How does a binder grip a mostly greasy patch while still satisfying the polar groups in and around it? That is the chemical problem posed by this site on a Sphingomonas response regulator, where a helix and neighbouring loops display aromatic and aliphatic side chains alongside charged ones. Our binder is a nanobody of 112 residues, numbered sequentially along its chain.

Target sequence: MPHVLIIEDMFLFRQYLSDIATLAGAGSVALASTQDDAVASARGKAPDLILSDLKLSQGSGLAAIDAILADHGEIPVIIITGYPERCDRYVEQGRMLTKPVSPDVLLHTIRAAFASRNAAAPTMGTLGGIFGVQPVGGVQHANG

Starting nanobody: EVQLVESGGGLVQAGGSLRLSCVASGIDLDGDMLAWYRQPPGNERDWVATILFSYTRYADSVKGRFTVSRDNAKNTLYLQMNSLEPEDTATYYCWDYFDDIWGQGTLVTVSS

Structure prediction before any mutation:
Amino acid sequence: MPHVLIIEDMFLFRQYLSDIATLAGAGSVALASTQDDAVASARGKAPDLILSDLKLSQGSGLAAIDAILADHGEIPVIIITGYPERCDRYVEQGRMLTKPVSPDVLLHTIRAAFASRNAAAPTMGTLGGIFGVQPVGGVQHANG
Amino acid sequence: EVQLVESGGGLVQAGGSLRLSCVASGIDLDGDMLAWYRQPPGNERDWVATILFSYTRYADSVKGRFTVSRDNAKNTLYLQMNSLEPEDTATYYCWDYFDDIWGQGTLVTVSS
Repeated sequence: MPHVLIIEDMFLFRQYLSDIATLAGAGSVALASTQDDAVASARGKAPDLILSDLKLSQGSGLAAIDAILADHGEIPVIIITGYPERCDRYVEQGRMLTKPVSPDVLLHTIRAAFASRNAAAPTMGTLGGIFGVQPVGGVQHANG
Repeated sequence: EVQLVESGGGLVQAGGSLRLSCVASGIDLDGDMLAWYRQPPGNERDWVATILFSYTRYADSVKGRFTVSRDNAKNTLYLQMNSLEPEDTATYYCWDYFDDIWGQGTLVTVSS
């Protein structure tokens, strides 16, 4: 089950991200409100996904991510920010969400990140199986 | 120019109910993260409930008794408080998270 690290300094928004990550299927969630706490958390348990704000009251979300990736290699990252024009590295990957983000959009984005990690994991031991595997359940409207 | 105004507080006996209102002017509450806080006498403000779109969350001490909701047409945030206990006595404030704006508060007193 995925371990999700949330890097967000605002209490209410941090709770929101944690709840939606859990709903999306996270096995565990770590919360960090500062750059240093985020890096320390990742050293204790490597995350499978990072949800991060760009700016923190104490430090930088981007600096925390850079340090974590240097230590742990590639980890999927979703940036959630009020200032999207300041992070070009993640814009083209479709991994940036602008605050406020609705539960449905956030849930879909996190689930997509989990799905891409799972597909990569089988590639290490199994060539991708059926390309275009149809989603179990087909088209659904996320409950709101 | 942006204002949040709470109302609906008062004196109520334990076990009773109240509905608090928070009317906004100068902003549109739709799509905003909003919260209720309360400040018991002699204490700091404590978080009570949050609403953002369909997402709601409650402090453990009020879960099952309080319900947060909003009416976007009236630009109003509500807190329905049921099964009130003396420990619920506090001044209740609404807060707009993204604009960082507080209302003036409305006093709720729960008598035993």

All structures here are computed, and every effect on binding is a judgement drawn from those models, with nothing measured.

At the start, the nanobody's Met33, Trp47, Leu52, Tyr55, Arg57 and Trp95 lie along the target helix that includes Phe11, Leu12, Phe13, Gln15, Tyr16 and Asp19. Its Tyr97 sits at the beginning of that helix, while Phe53 and Phe98 cover the target's stretch from Lys99 to Pro103. Each mutant is compared with the template, meaning the best design so far. Mutations always refer to the nanobody.

Problem: What does Tyr55Ile do in CDR2?

Solution: Predicted affinity falls sharply. Tyr55 rests against the target's Tyr16 and Asp19 and hydrogen-bonds to the aspartate. With isoleucine, no reliable binding arrangement emerges, so we can only infer that a short, nonpolar branch cannot do the same work. The template stays.

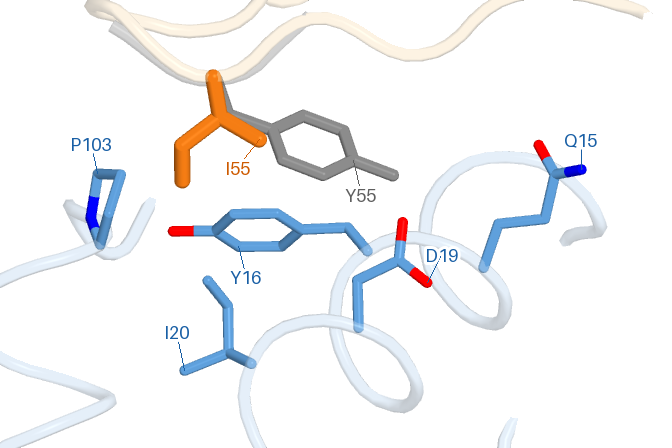
Tyr55Ile laid onto the earlier pose near Tyr16 and Asp19, with the old side chain gray, the new one orange and target residues blue. These views use one predicted model apiece and draw its polar contacts as dashes; the discussion ignores those that don't recur across predictions.

Problem: How does Tyr97Glu, in CDR3, affect the complex?

Solution: It is predicted to stabilize the complex greatly. Tyrosine leans on the target's Met10 and Phe13, whereas glutamate touches Met10 and Leu12 and hydrogen-bonds to the backbone of Phe11, Leu12 and Phe13. A helix's first turn has unpaired NH groups and a partial positive charge, so the carboxylate probably acts as a cap.

Nearby, the nanobody's Leu52 gains contact with Phe13, and its Phe98 with Met10 and Phe13. Packing is lost between Trp47 and Leu12, Arg57 and Asp19, and Phe98 and Lys99, though Arg57 keeps its salt bridge to Asp19. This mutant becomes the template.

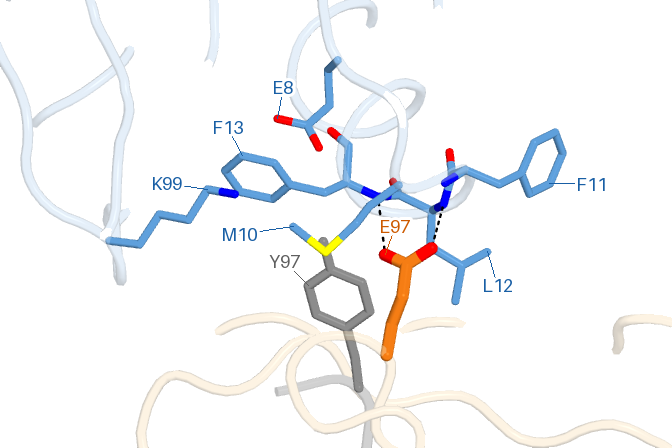
Tyr97Glu beside the target's Met10, Phe11, Leu12 and Phe13.

Problem: What follows from Leu52Phe in CDR2?

Solution: Predicted affinity is about unchanged. Leucine contacts the target's Phe13 and Tyr16, and the ring keeps these while extending to Pro100 and Val101. There is evidently room for it, but the wider contact brings no clear benefit, so leucine stays.

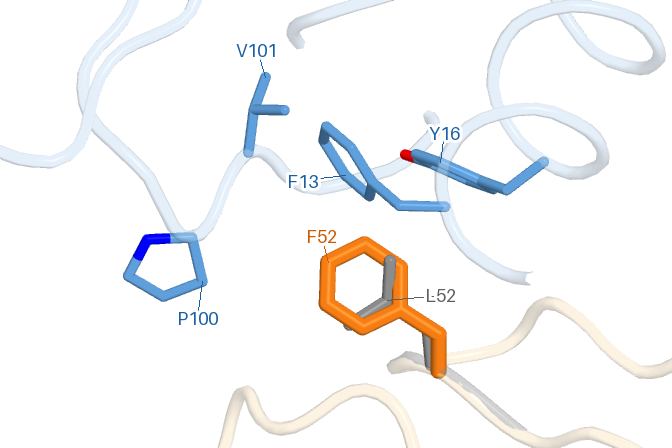
Leu52Phe among the target's Phe13, Tyr16, Pro100 and Val101.

Problem: How does Arg57Leu, also in CDR2, compare?

Solution: It scores far below the template. Arginine lies against the target's Gln15 and forms a salt bridge with Asp19. Leucine has neither the charge nor the reach for that pairing, which may be why the mutant cannot be placed on the target with confidence.

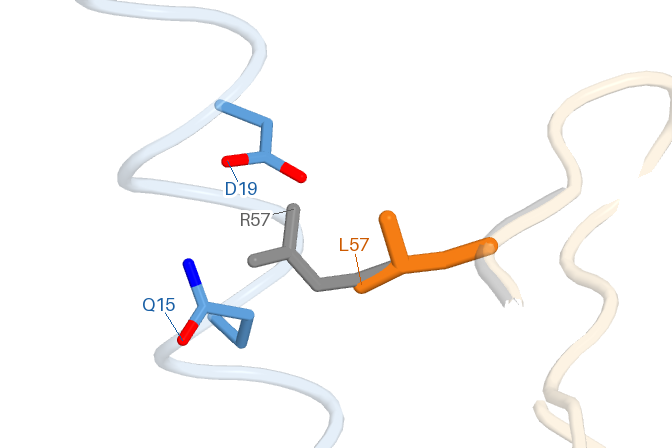
Arg57Leu laid onto the earlier pose, with the target's Gln15 and Asp19.

Problem: What happens with Leu52Pro?

Solution: The mutation is predicted to destabilize the complex severely. Proline holds on to the target's Tyr16 but loses Phe13. New contacts from the nanobody's Ala35 to Leu12 and Phe98 to Lys99 do not compensate. Proline probably fills too little space, and its constrained backbone may also distort CDR2.

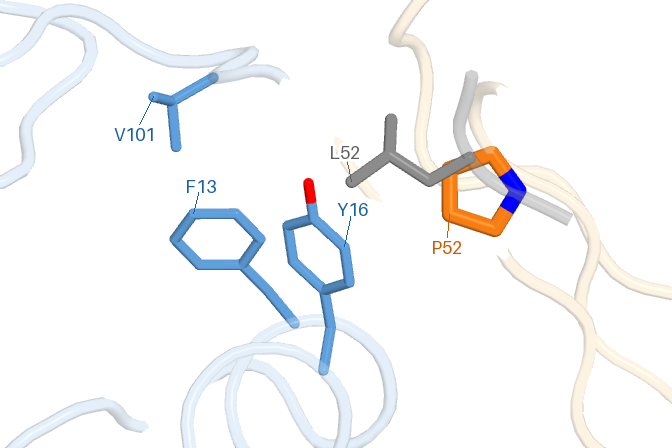
Leu52Pro near the target's Phe13, Tyr16 and Val101.

Problem: Where does Glu97Asn leave us?

Solution: Predicted affinity falls. Asparagine only grazes the target's Met10, losing glutamate's contact with Leu12 and its hydrogen bonds to the helix backbone. The neighbouring Phe98 also lets go of Met10 and Phe13. Asparagine is both shorter and uncharged, and either difference could be responsible.

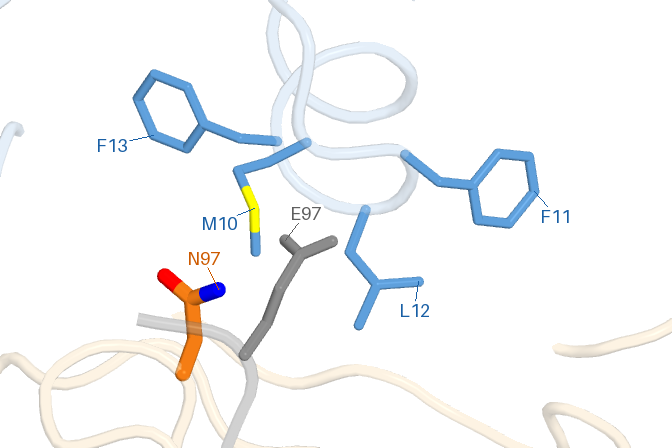
Glu97Asn next to the target's Met10, Phe11, Leu12 and Phe13.

Problem: And what of Glu97Asp?

Solution: This mutant scores below the template. Aspartate packs against the target's Met10 but makes none of the backbone hydrogen bonds. The nanobody's Trp47 picks up Leu12 and Trp95 picks up Met10, while Leu52 loses Phe13 and Phe98 loses Met10 and Phe13. Since the charge is preserved, glutamate's extra methylene seems necessary to deliver the carboxylate to the helix.

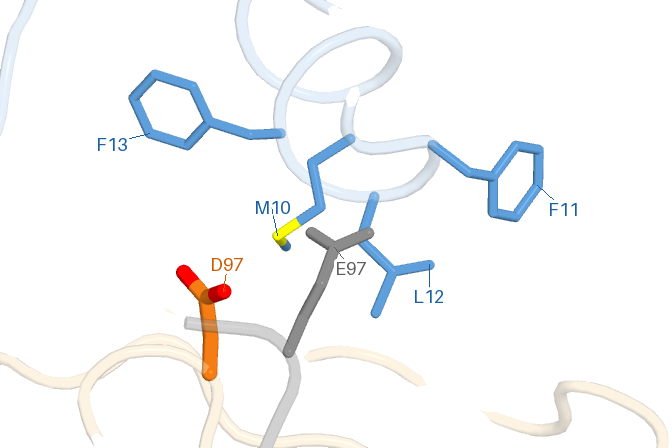
Glu97Asp with the target's Met10, Phe11, Leu12 and Phe13.

Problem: What is the effect of Tyr55Phe?

Solution: Predicted affinity drops steeply. The ring still lies against the target's Tyr16 and Asp19, but the hydrogen bond to Asp19 disappears. Only a hydroxyl has been removed, so this comparison points strongly to that bond as a major contribution.

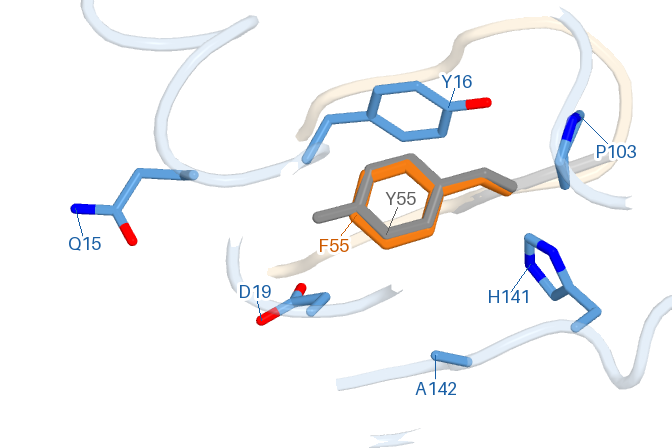
Tyr55Phe beside the target's Gln15, Tyr16 and Asp19.

Problem: How does Tyr55Gln fare?

Solution: It scores far below the template, and the model finds no convincing pose. Glutamine can donate hydrogen bonds, but it is shorter and more flexible than tyrosine. Taken with the isoleucine and phenylalanine mutants, this suggests that the position needs a ring against the target's Tyr16 that also holds a donor out to Asp19.

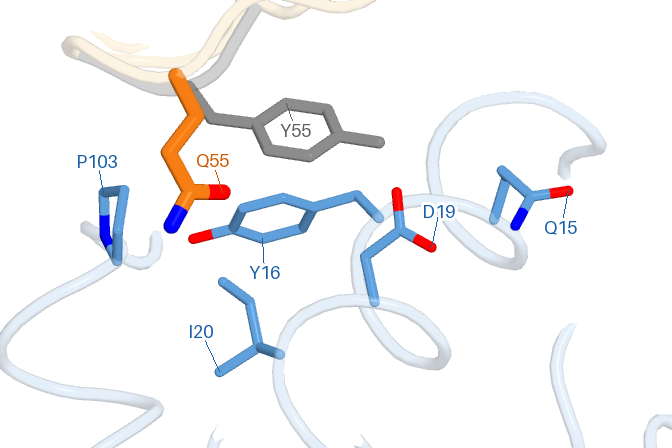
Tyr55Gln laid onto the earlier pose, near the target's Tyr16 and Asp19.

Problem: What should we expect from Arg57Asn?

Solution: A large destabilization is predicted. The salt bridge to the target's Asp19 and the contact with Gln15 are gone, and asparagine merely brushes Phe11 and Leu12. The interface rearranges: the nanobody's Thr50 meets Leu12, Phe53 trades Pro100 for Tyr16 and Phe98 meets Lys99, while Met33 leaves Tyr16 and Trp95 leaves Leu12. With polar and nonpolar replacements both scoring poorly, arginine's long, positive side chain appears to anchor the pose.

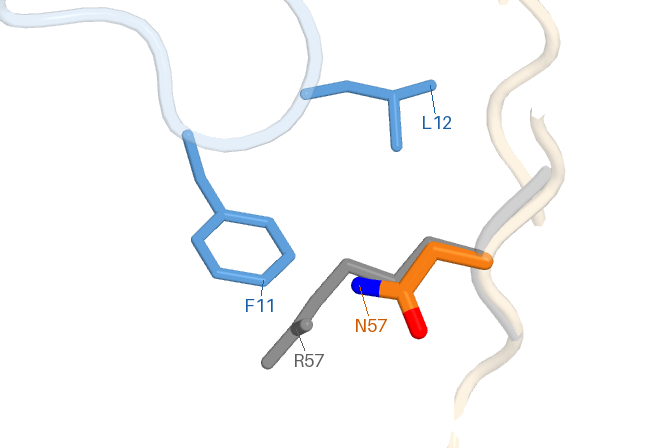
Arg57Asn with the old binder laid onto the new pose, near the target's Phe11 and Leu12.

Problem: What does Leu52Tyr change?

Solution: Predicted affinity rises. Tyrosine keeps leucine's contacts with the target's Phe13 and Tyr16, reaches Pro100 and Val101, and hydrogen-bonds to the Val101 backbone. Phenylalanine touches the same residues without a gain, so the hydroxyl is the likely source of the improvement. We carry this mutant forward as the template.

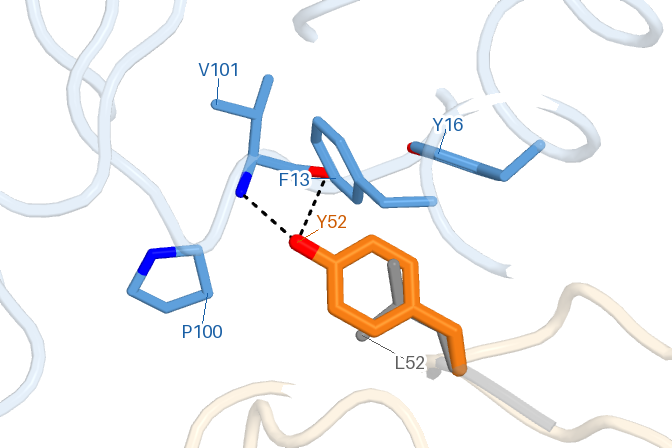
Leu52Tyr with the old binder laid onto the new pose, among the target's Phe13, Tyr16, Pro100 and Val101.

Problem: How does Gly31Met, in CDR1, score?

Solution: It comes out level with the template. Glycine scarcely reaches the target's Pro100, and methionine packs against it. The added contact may be too peripheral to matter, and glycine is retained.

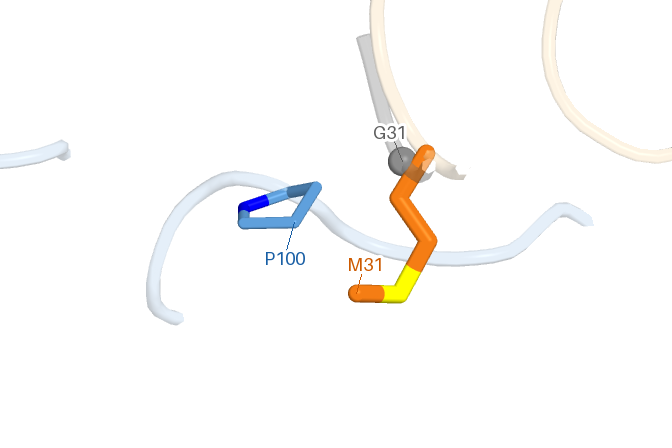
Gly31Met beside the target's Pro100.

Problem: What comes of Asp99Ala in CDR3?

Solution: Predicted affinity holds steady. Neither aspartate nor alanine makes lasting contact with the target. The pose shifts, for reasons the contacts do not reveal, and the template remains as it is.

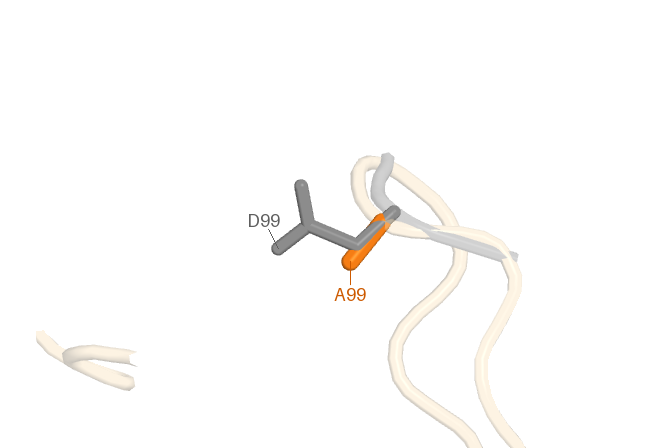
Asp99Ala with the old binder laid onto the new pose and no target residue close enough to draw.

Problem: How does the complex respond to Ser54Asp in CDR2?

Solution: Its predicted stability is much the same. Serine and aspartate both just skim the target's Pro103, so the new charge apparently finds nothing to gain or disturb. Serine stays.

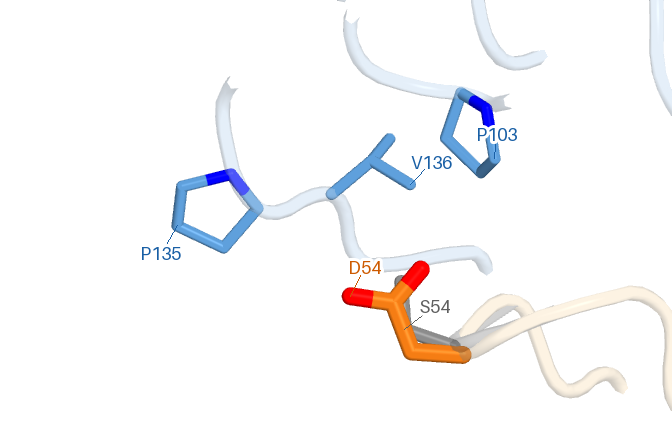
Ser54Asp with the old binder laid onto the new pose, near the target's Pro103, Pro135 and Val136.

Problem: What about Asp32Leu in CDR1?

Solution: The mutant scores on a par with the template and is not adopted. Neither side chain engages the target consistently, and a hydrophobic group presumably offers little without a surface to bury itself against.

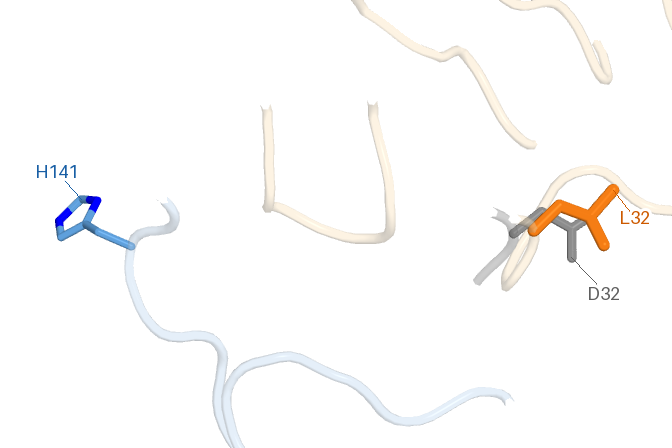
Asp32Leu with the target's His141.

Problem: What is the result of Asp99Asn?

Solution: There is no appreciable change in predicted affinity. Asparagine, like the aspartate we keep, has no steady partner on the target. Together with the alanine mutant, this suggests that the charge here is dispensable.

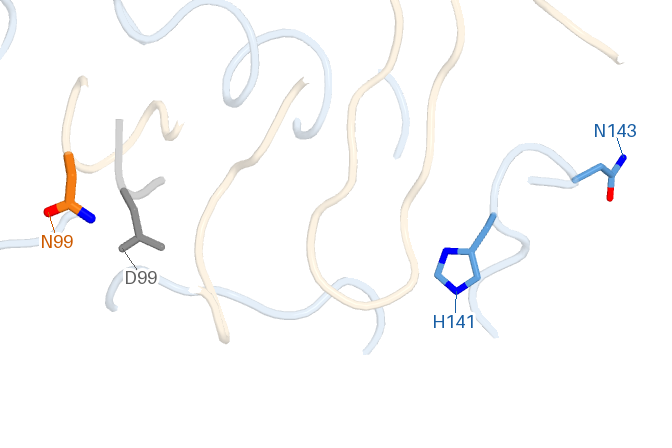
Asp99Asn with the target's His141 and Asn143.

Problem: What does Phe98Gln do in CDR3?

Solution: It roughly ties with the template. Yet phenylalanine packs against the target's Met10, Phe13, Lys99 and Pro100, and glutamine maintains none of this. The contacts do not explain the tie, and it warns us that a well-packed residue need not be essential. Phenylalanine remains.

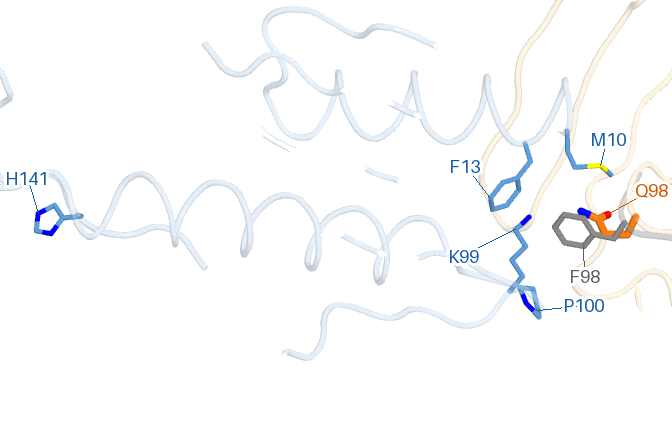
Phe98Gln near the target's Met10, Phe13, Lys99 and Pro100.

Problem: How does Gly31His compare?

Solution: It is predicted neither to stabilize nor to destabilize the complex noticeably. Histidine turns glycine's glancing touch on the target's Pro100 into real packing, as methionine does, again without evident benefit. The template is unchanged.

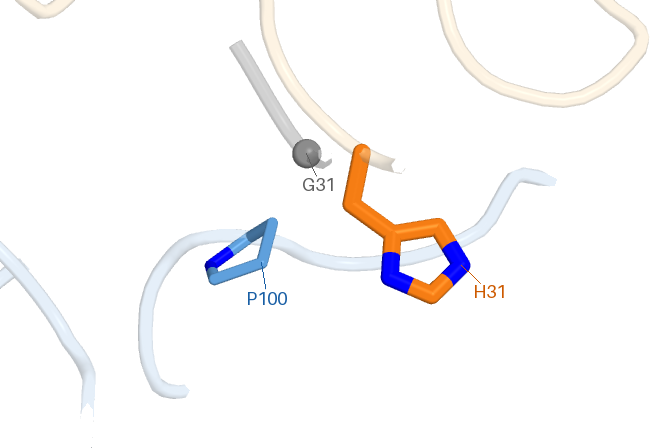
Gly31His beside the target's Pro100.

The best design overall carries Tyr97Glu and Leu52Tyr. It scores far above the starting nanobody, and its interface is modelled with confidence.

Final nanobody: EVQLVESGGGLVQAGGSLRLSCVASGIDLDGDMLAWYRQPPGNERDWVATIYFSYTRYADSVKGRFTVSRDNAKNTLYLQMNSLEPEDTATYYCWDEFDDIWGQGTLVTVSS

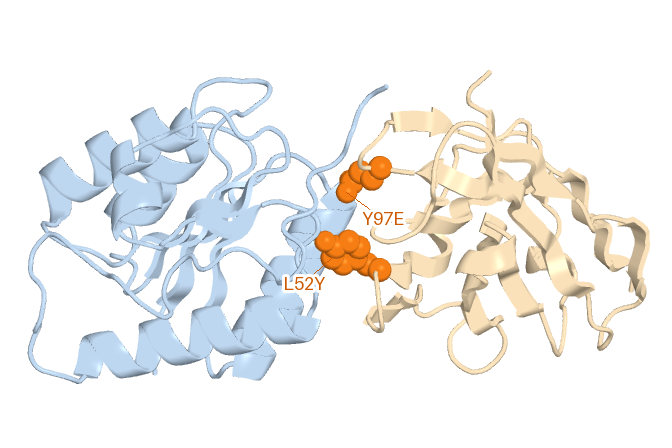
The whole final complex, with the target pale blue, the nanobody pale orange and the side chains that differ from the start as orange spheres.

So what does this target want? The predictions favor precisely placed polar groups around a hydrophobic centre. Nanobody position 97 prefers glutamate, long enough to cap the helix at the target's Phe11, Leu12 and Phe13. Positions 55 and 57 want tyrosine and arginine, meeting the target's Asp19 with a hydrogen bond and a salt bridge. Position 52 does best with tyrosine, packed against Phe13 and Tyr16 and bonded to the Val101 backbone.

The nanobody's Met33, Phe53 and Trp95 supply nonpolar packing, though no mutant tests their importance. Phe98 also packs but can give way to glutamine, and the changes tried at positions 31, 32, 54 and 99 make little predicted difference. The models argue against shortening Glu97, removing the hydroxyl or ring of Tyr55, swapping Arg57 for a short neutral residue, or putting proline at 52. They give no reward here for extra contact alone: both gains come with new hydrogen bonds to the target's backbone.